Engineer: An exposed leucine, with a pair of histidines nearby, marks this site on the DUF2218 domain-containing protein from Roseateles. The target sequence is: MSALPPPLAEGFLRLPLQSWAQLNTDRADAYLFKLAKHFAKKVPVQLSDELAQVEFAFGQCELRSPPGAQVLRIHCACAHAQAQTTMHAVLASHLALLNRQVPVELFWENLPC

The starting design, a 75-residue minibinder, is: SNWRKVFEEFIKLALEKGLIDEEMYEELMEMLEEFFKQNIPDEEEDEEDDEVLDAMLDFFDELADIIEAFFQKLN

The two are predicted to dock like this:
């Protein structure tokens, strides 16, 4: 019936414009940890072994690296389209630096309300 | 290197989208050259240095902050 709450805040993504993407990589755990550690220098971050919740000024971001799946899943919540564009650009650029490619292509899908 | 290209394309895109002017473009390109001189030798594919990656991410954030601040002043 009900799922157990996540190890970090449930309902963390509360802003109305939500989107997600994923990056297939066998380095998903390393990318999650590296990005979370990096962003924590500037913004609030909650981190566990497979989930990071990041509070950017322009929105909320969850990074997940499910065990054994070799994917980095990214979910975002933003207040408006310009903030979403900023969020997507920030994430894609940081992943491109980690992935050592120019650019990283993330295929963003908007979530229905 | 691929890292230098990522930064160069980011700065060029900001100019093309009108977020910065040509004077700011020249300033950011000079910052990029200084960053690579100090932090990154011209080596490819052999570098898995966490400290280099940290510096890359920090520098990208600095560039993005400068561009955003400049654009806000134009508006």
């Amino acid at each position: 019936m009900s799922a157990l709450p996540p190890p970090l805040a449930e309902g963390f993504l509360r802003l109305p414009l939500q989107s997600w993407a994923q990056l297939n990589t066998d380095r998903a755990d390393a990318y999650l940890f590296k990005l979370a550690k990096h962003f924590a220098k500037k913004v609030p971050v909650q981190l566990s072994d497979e989930l990071a919740q990041v509070e950017f000024a322009f929105g909320q971001c969850e990074l997940r690296s499910p065990p054994g799946a070799q994917v980095l899943r990214i979910h975002c919540a933003c207040a408006h389209a310009q903030a979403q564009t900023t969020m997507h650009a920030v994430l894609a650029s940081h992943l491109a630096l980690l992935n050592r490619q120019v650019p990283v292509e993330l295929f963003w899908e908007n979530l229905p309300c | 290197s691929n890292w230098r290209k990522v930064f160069e394309e980011f700065i060029k895109l900001a100019l093309e989208k009108g977020l910065i002017d040509e004077e700011m473009y020249e300033e950011l390109m000079e910052m990029l050259e200084e960053f690579f001189k100090q932090n990154i030798p011209d080596e490819e594919e052999d570098e898995e240095d966490d400290e280099v990656l940290d510096a890359m991410l920090d520098f990208f954030d600095e560039l993005a902050d400068i561009i955003e601040a400049f654009f806000q002043k134009l508006n």

How do they meet?

Analyst: Every structure and binding outcome here comes from prediction, with nothing measured. The leucine is target L97, contacted by W3, V6 and F7 from the binder's helix 1 and by L57 and F60 from its helix 3. Aspartates on helix 3 face target H38, H94, K34, K41 and K42, while the binder's N-terminus and a loop meet target R100. Each round is compared with the reference, the best design so far.

Engineer: What comes of L57M + D61T, both in helix 3?

Analyst: The pair ranks worse. Binder L57 lies against target H38, H94 and L97, and D61 hydrogen-bonds to both histidines. The variant has no reliable pose, so its contacts are unknown. Threonine is shorter than aspartate's reach and uncharged, which may matter, but neither edit is isolated.

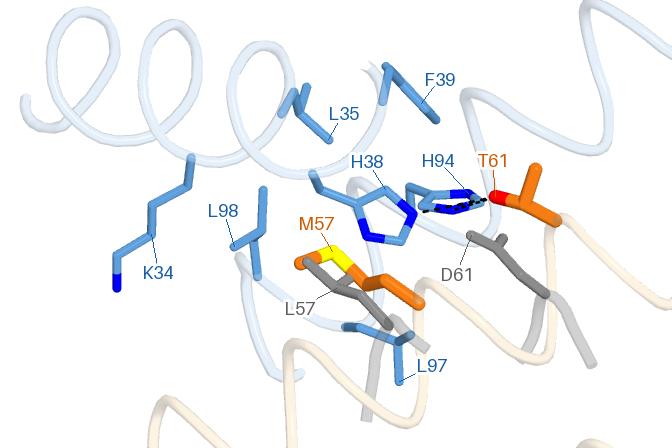
L57M + D61T near target H38, H94 and L97, with old side chains gray, new ones orange and target residues blue. Throughout, dashed lines are the polar contacts of just the one model drawn; a bond that most other predictions lack is treated as absent in the text.

Engineer: And F7I + M56V, in helices 1 and 3?

Analyst: Computed binding goes up sharply, making this the reference. Binder I7 still contacts target L97, and V56 grazes it as methionine did. Binder V6 gains target R100 and Q101, and F10 gains S93, though L57 loses H94. Smaller side chains may let helix 1 settle closer, but the credit belongs to the pair.

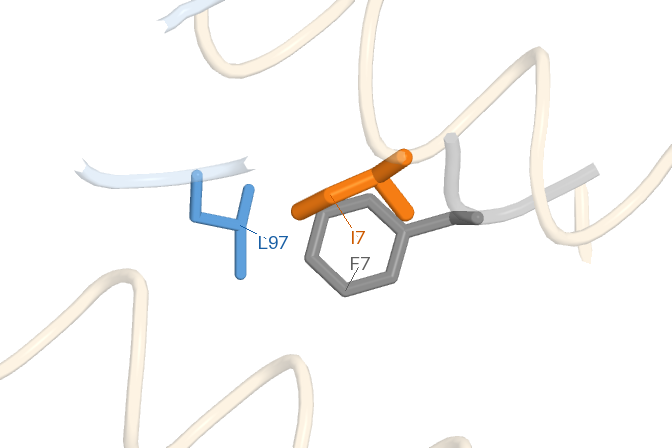
F7I beside target L97.

Engineer: What about E47D + F71I, in the loop and helix 3?

Analyst: Predicted affinity decreases greatly. Binder E47 forms a salt bridge with target R27 and rests on R100; the shorter aspartate only brushes R100. Binder F71 covers target T86, A89 and V90, whereas isoleucine makes no lasting contact. Both edits plausibly sacrifice reach.

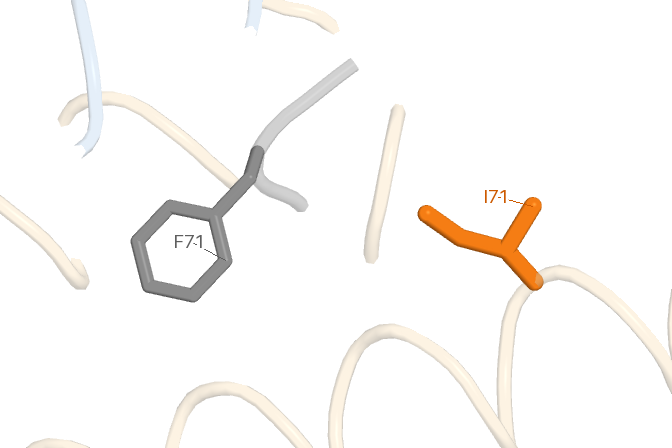
F71I, with the old binder laid onto the new pose and no target residue close enough to draw.

Engineer: How does L53R + N75L fare?

Analyst: It ranks far worse, and no dependable pose emerges. In the reference, binder L53 in helix 3 sits against target K34 and L98, while the terminal N75 skims T85. Arginine would bring positive charge beside a lysine, a possible cause, though N75L may contribute.

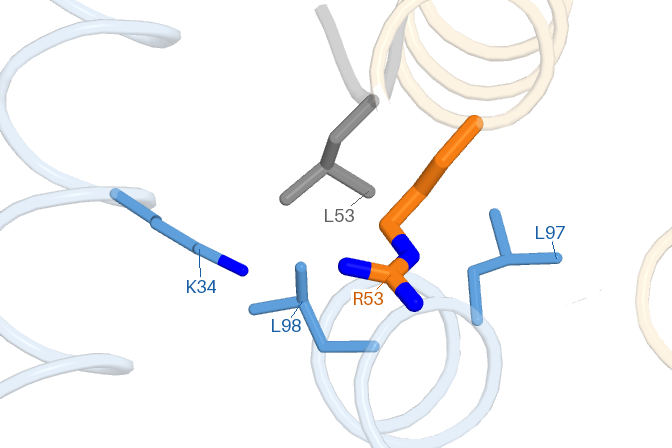
L53R near target K34, L97 and L98.

Engineer: And L53I alone?

Analyst: Computed binding is essentially unchanged, so the reference stays. Isoleucine keeps the contacts with target K34 and L98, suggesting that either branched hydrocarbon suits this spot.

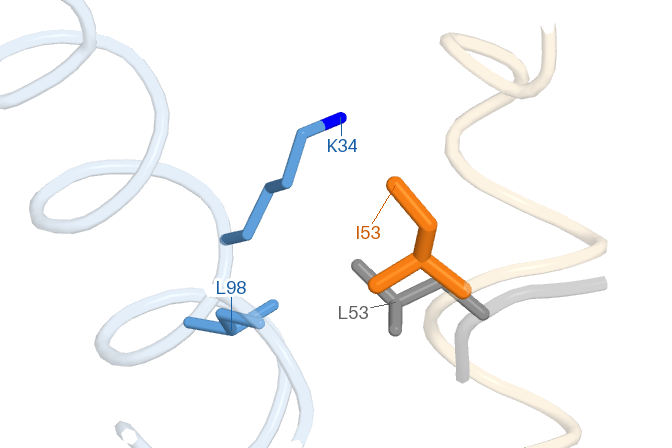
L53I beside target K34 and L98.

Engineer: What does F60H + N75S do?

Analyst: It is predicted to diminish binding substantially. Binder H60 keeps phenylalanine's neighbours, target S93, H94 and L97, and adds a hydrogen bond to S93, while S75 drops a faint contact with T85. The pose moves, and binder V6 loses target R100 and Q101. Burying a polar ring may cost more than the bond repays, although the edits are not separated.

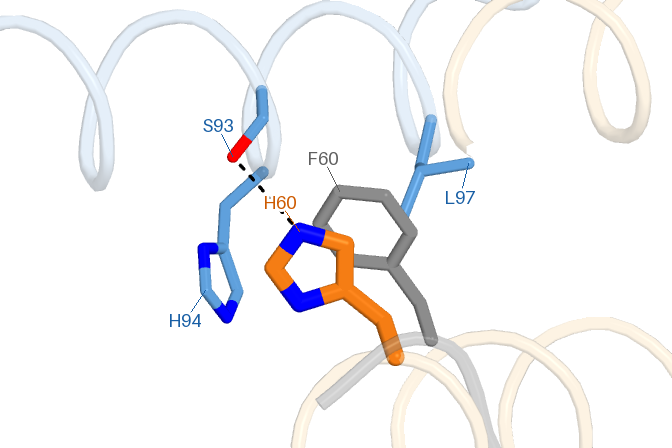
F60H beside target S93, H94 and L97.

Engineer: What happens with W3Y, in helix 1?

Analyst: Computed binding goes down steeply. Binder W3 lies on target L97 and R100 and hydrogen-bonds to the L97 backbone. Tyrosine touches both but bonds to R100 instead. The binder shifts, and its V6 leaves target R100, Q101 and V102. Tryptophan's broad ring and its NH donor appear to set helix 1 in place.

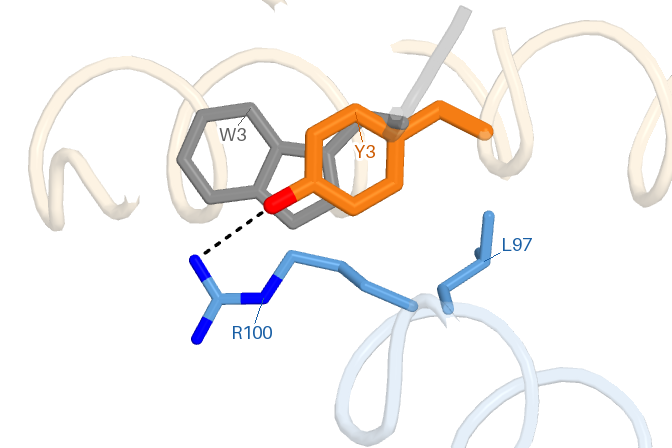
W3Y beside target L97 and R100.

Engineer: And I7T + E47M?

Analyst: That combination ranks much worse. Binder T7 hardly reaches target L97, where isoleucine sits firmly. Binder M47 makes a backbone hydrogen bond to target R100 but cannot keep glutamate's salt bridge with R27, and the pose changes. Either the lost nonpolar contact or the lost charge could be responsible.

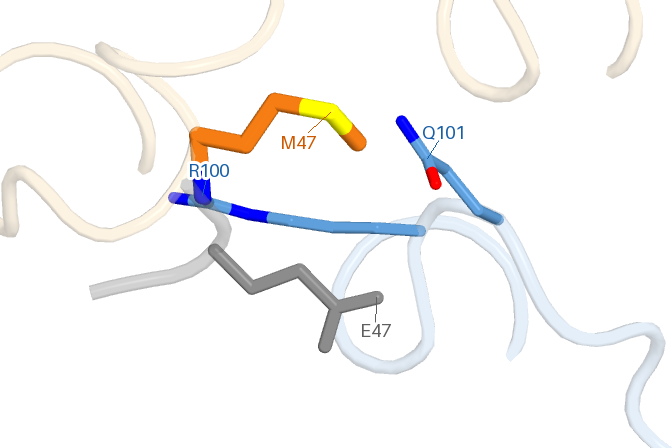
E47M near target R100 and Q101, with the old binder laid onto the new pose.

Engineer: How about E47D + D61A?

Analyst: Predicted affinity decreases markedly, and the pose is too uncertain to read. Alanine cannot reproduce binder D61's hydrogen bonds to target H38 and H94 or its salt bridge with K42. That is a plausible cause, but E47D, which shortens the partner of target R27, also appears in an earlier large loss.

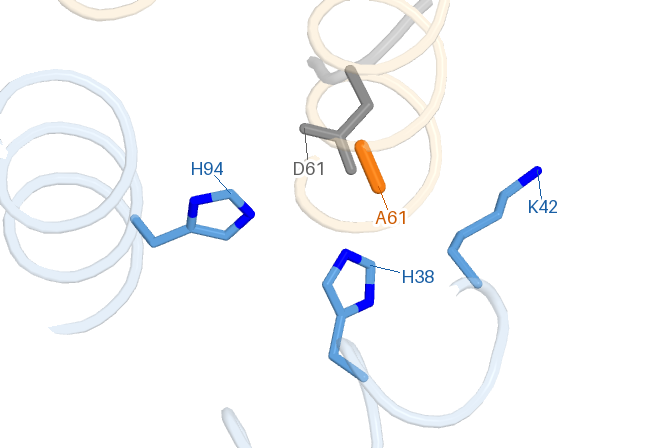
D61A near target H38, K42 and H94.

Engineer: What about W3Y + E47K?

Analyst: This ranks far worse. Binder Y3 again lacks the bond to the target L97 backbone. Binder K47 bonds to target R100 through its backbone but loses the R27 salt bridge. Since W3Y alone gives a large predicted loss, the charge reversal's share is unclear.

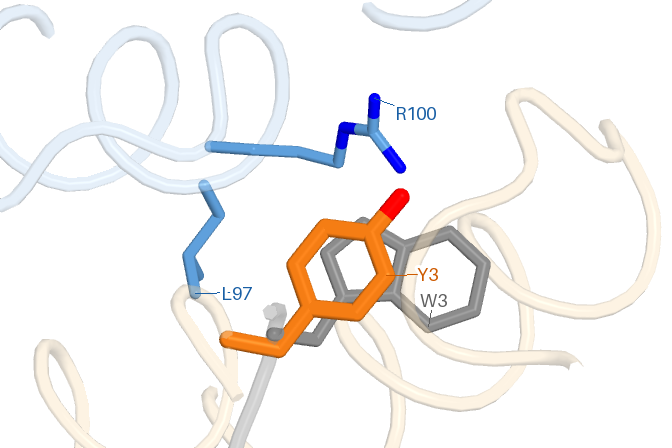
W3Y next to target L97 and R100.

Engineer: And W3I + V6L, together in helix 1?

Analyst: Computed binding goes down. Binder I3 retains target R100 but loses L97, having no side-chain donor for the backbone bond. Binder L6 keeps target A96 and L97 but gives up valine's contacts with R100, Q101 and V102, and the pose shifts. This fits a preference for tryptophan, with V6L a possible contributor.

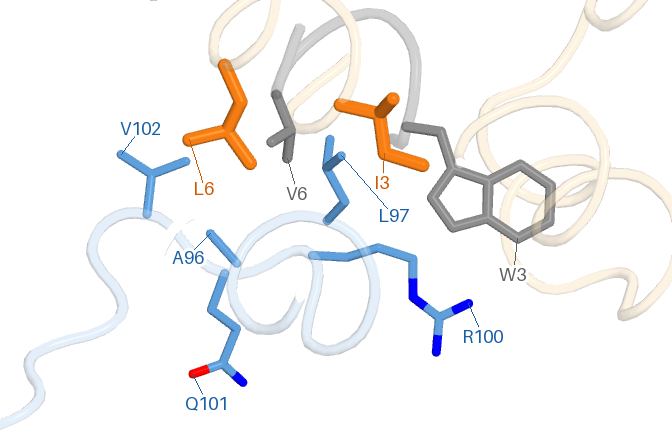
W3I + V6L near target A96, L97, R100, Q101 and V102.

Engineer: What is the outcome of F60L, in helix 3?

Analyst: It is predicted to boost binding and becomes the reference. Leucine contacts the same target S93, H94 and L97, but the binder resettles: its V6 gains target S93 while losing R100 and Q101, and its F10 gains A89 and V90. A smaller side chain that stays nonpolar may let helix 1 lie better along the target helix.

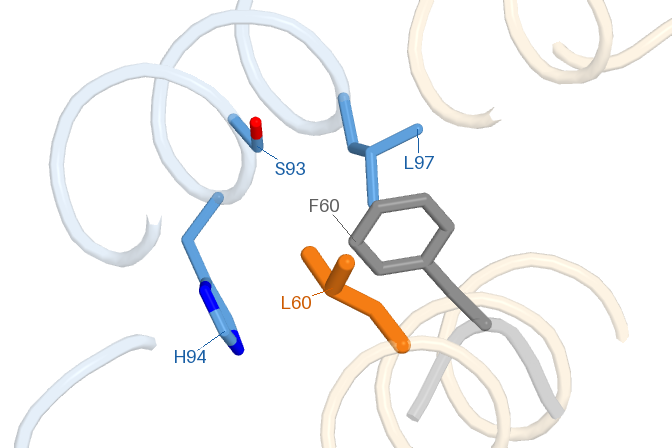
F60L against target S93, H94 and L97.

Engineer: And E48I, in the loop?

Analyst: Predicted affinity decreases. Binder E48 only grazes target R100, while isoleucine packs against it, so added contact is no guarantee of improvement. Losing a negative charge near arginine, or exposing a greasy side chain, may outweigh the packing.

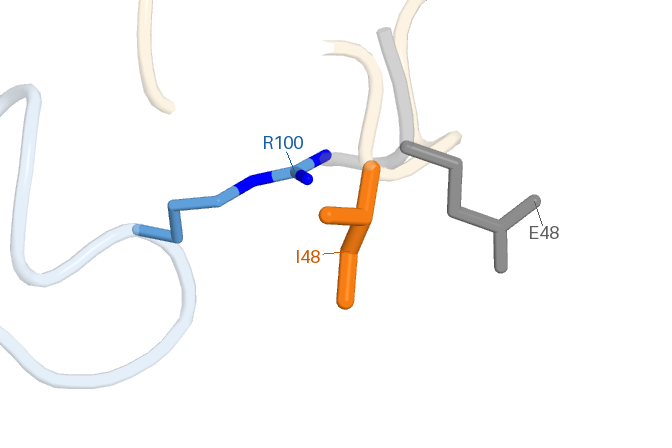
E48I beside target R100.

Engineer: How does L57M + I66R compare?

Analyst: It ranks about level and is not kept. Binder M57 retains target H38, H94 and L97 and adds L98, while position 66 stays off the interface. Binder D54 switches from target K34 to K41. Methionine looks tolerable here, which points toward D61T in the first round, although the reference has since changed.

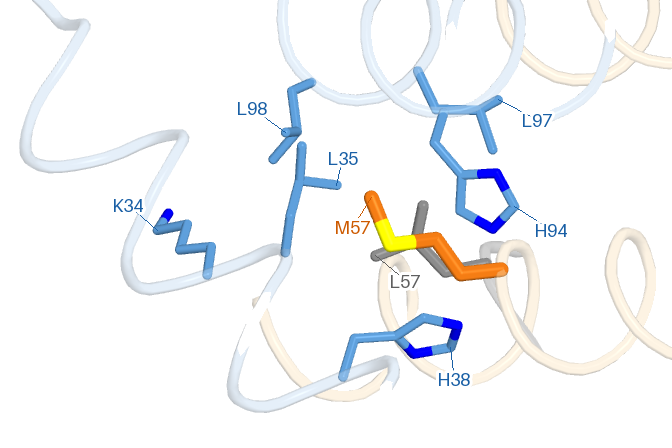
L57M among target H38, H94, L97 and L98.

Engineer: What about L19Q + E68I, in a loop and helix 3?

Analyst: Predicted affinity holds steady, as does the reference. Binder Q19 trades leucine's contact with target Q82 for a hydrogen bond to T86. Binder I68 rests on target F58 and T86, which glutamate only skims. Binder D50 loses a salt bridge with target R100, so gains and losses may cancel.

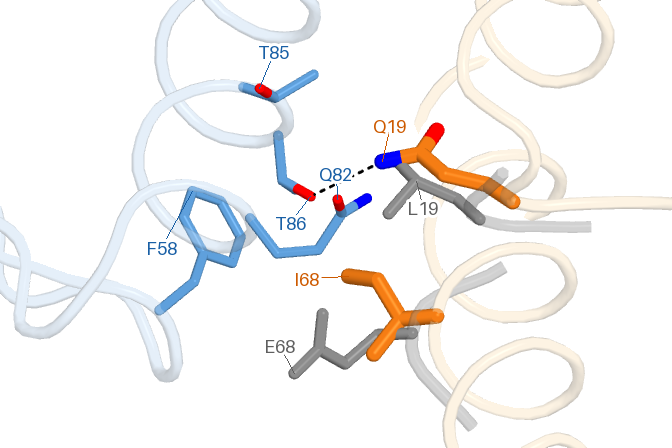
L19Q + E68I near target F58, Q82, T85 and T86.

Engineer: And L19Y + A64D?

Analyst: Computed binding goes down a long way. Binder Y19 leaves target Q82 and just brushes T85. In helix 3, binder A64 lies near target V90, whereas aspartate grazes S93 and H94. The pose moves, and binder F10 loses target A89 and V90. A charge beside that nonpolar patch may be unwelcome, but the bulky tyrosine could also be responsible.

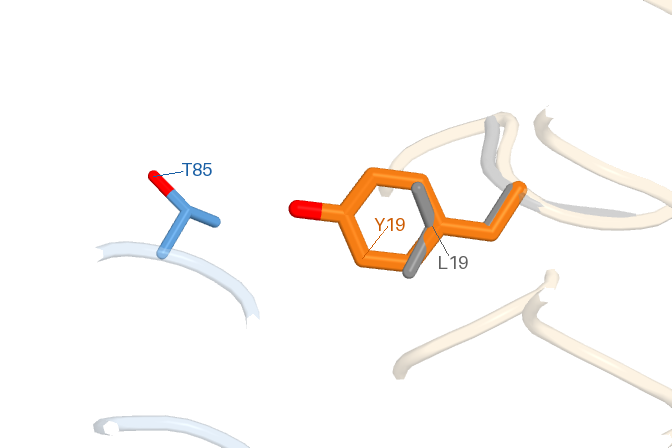
L19Y near target T85, with the old binder laid onto the new pose.

Engineer: What follows from D46L + E48A, both in the loop?

Analyst: The design ranks worse. Binder L46 gains a faint contact with target R100, A48 stays as marginal as glutamate, and binder F10 loses target S93. These contacts explain little, though removing acids near the arginine echoes E48I.

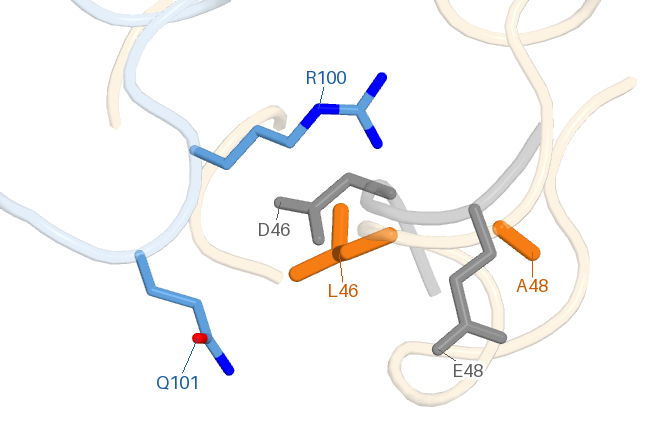
D46L + E48A near target R100 and Q101.

Engineer: And N2T, at the start of helix 1?

Analyst: It is predicted to diminish binding severely. Both residues touch target R100 and Q101 only lightly, although binder E47 loses its backbone hydrogen bond to R100. The contacts do not account for so large a drop.

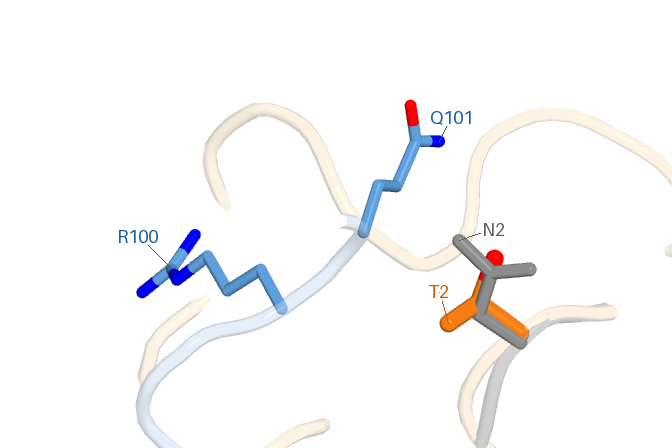
N2T near target R100 and Q101.

Engineer: What does D54E + E68V do, in helix 3?

Analyst: Predicted affinity increases, and both edits enter the reference. Binder D54 pairs with target K34; the longer glutamate bridges K34 and K41, and also hydrogen-bonds to and lies against H38. Binder V68 skims target F58 and T86 much as before. The contacts suggest that the extra reach helps, but D54E is not isolated.

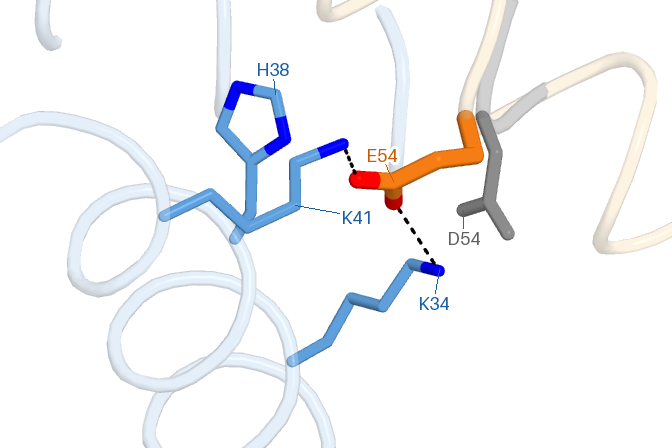
D54E among target K34, H38 and K41.

Engineer: Which design is best overall?

Analyst: The one carrying F7I + M56V + F60L + D54E + E68V. It ranks far better than the start, with a confidently predicted interface. Its sequence is: SNWRKVIEEFIKLALEKGLIDEEMYEELMEMLEEFFKQNIPDEEEDEEDDEVLEAVLDFLDELADIIVAFFQKLN

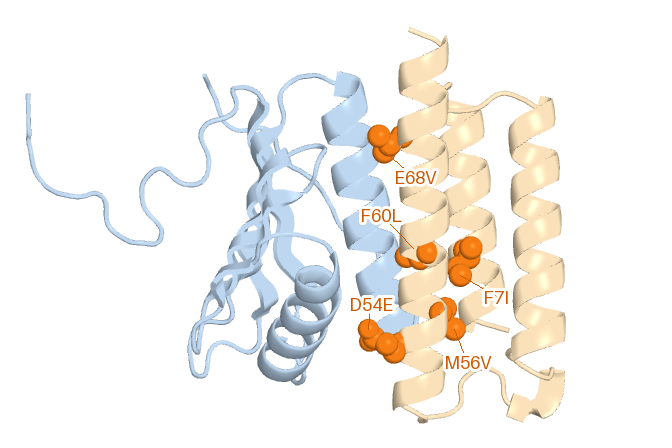
The final complex, with the target pale blue, the binder pale orange and side chains that differ from the start as orange spheres.

Engineer: So what does this target want from a binder?

Analyst: The predictions favor nonpolar cover around target L97 and along its helix, from binder V6, F10, L53, V56, L57 and L60. Moderate size seems to suit this area: leucine outranks phenylalanine at 60, and I7 and V56 help as a pair. Binder position 3 favors tryptophan, which bonds to the L97 backbone, and position 2 favors asparagine over threonine for unclear reasons.

Beside that patch, the predictions favor acids: binder E54, D58, D61 and D65 facing the target's lysines and histidines, and E47 and E48 near target R100.

They argue against replacing W3 or stripping acids from the loop. More tentatively, since the evidence comes from paired edits, they disfavor removing D61, shrinking F71, and placing polar or charged side chains at binder positions 7, 53, 60 and 64.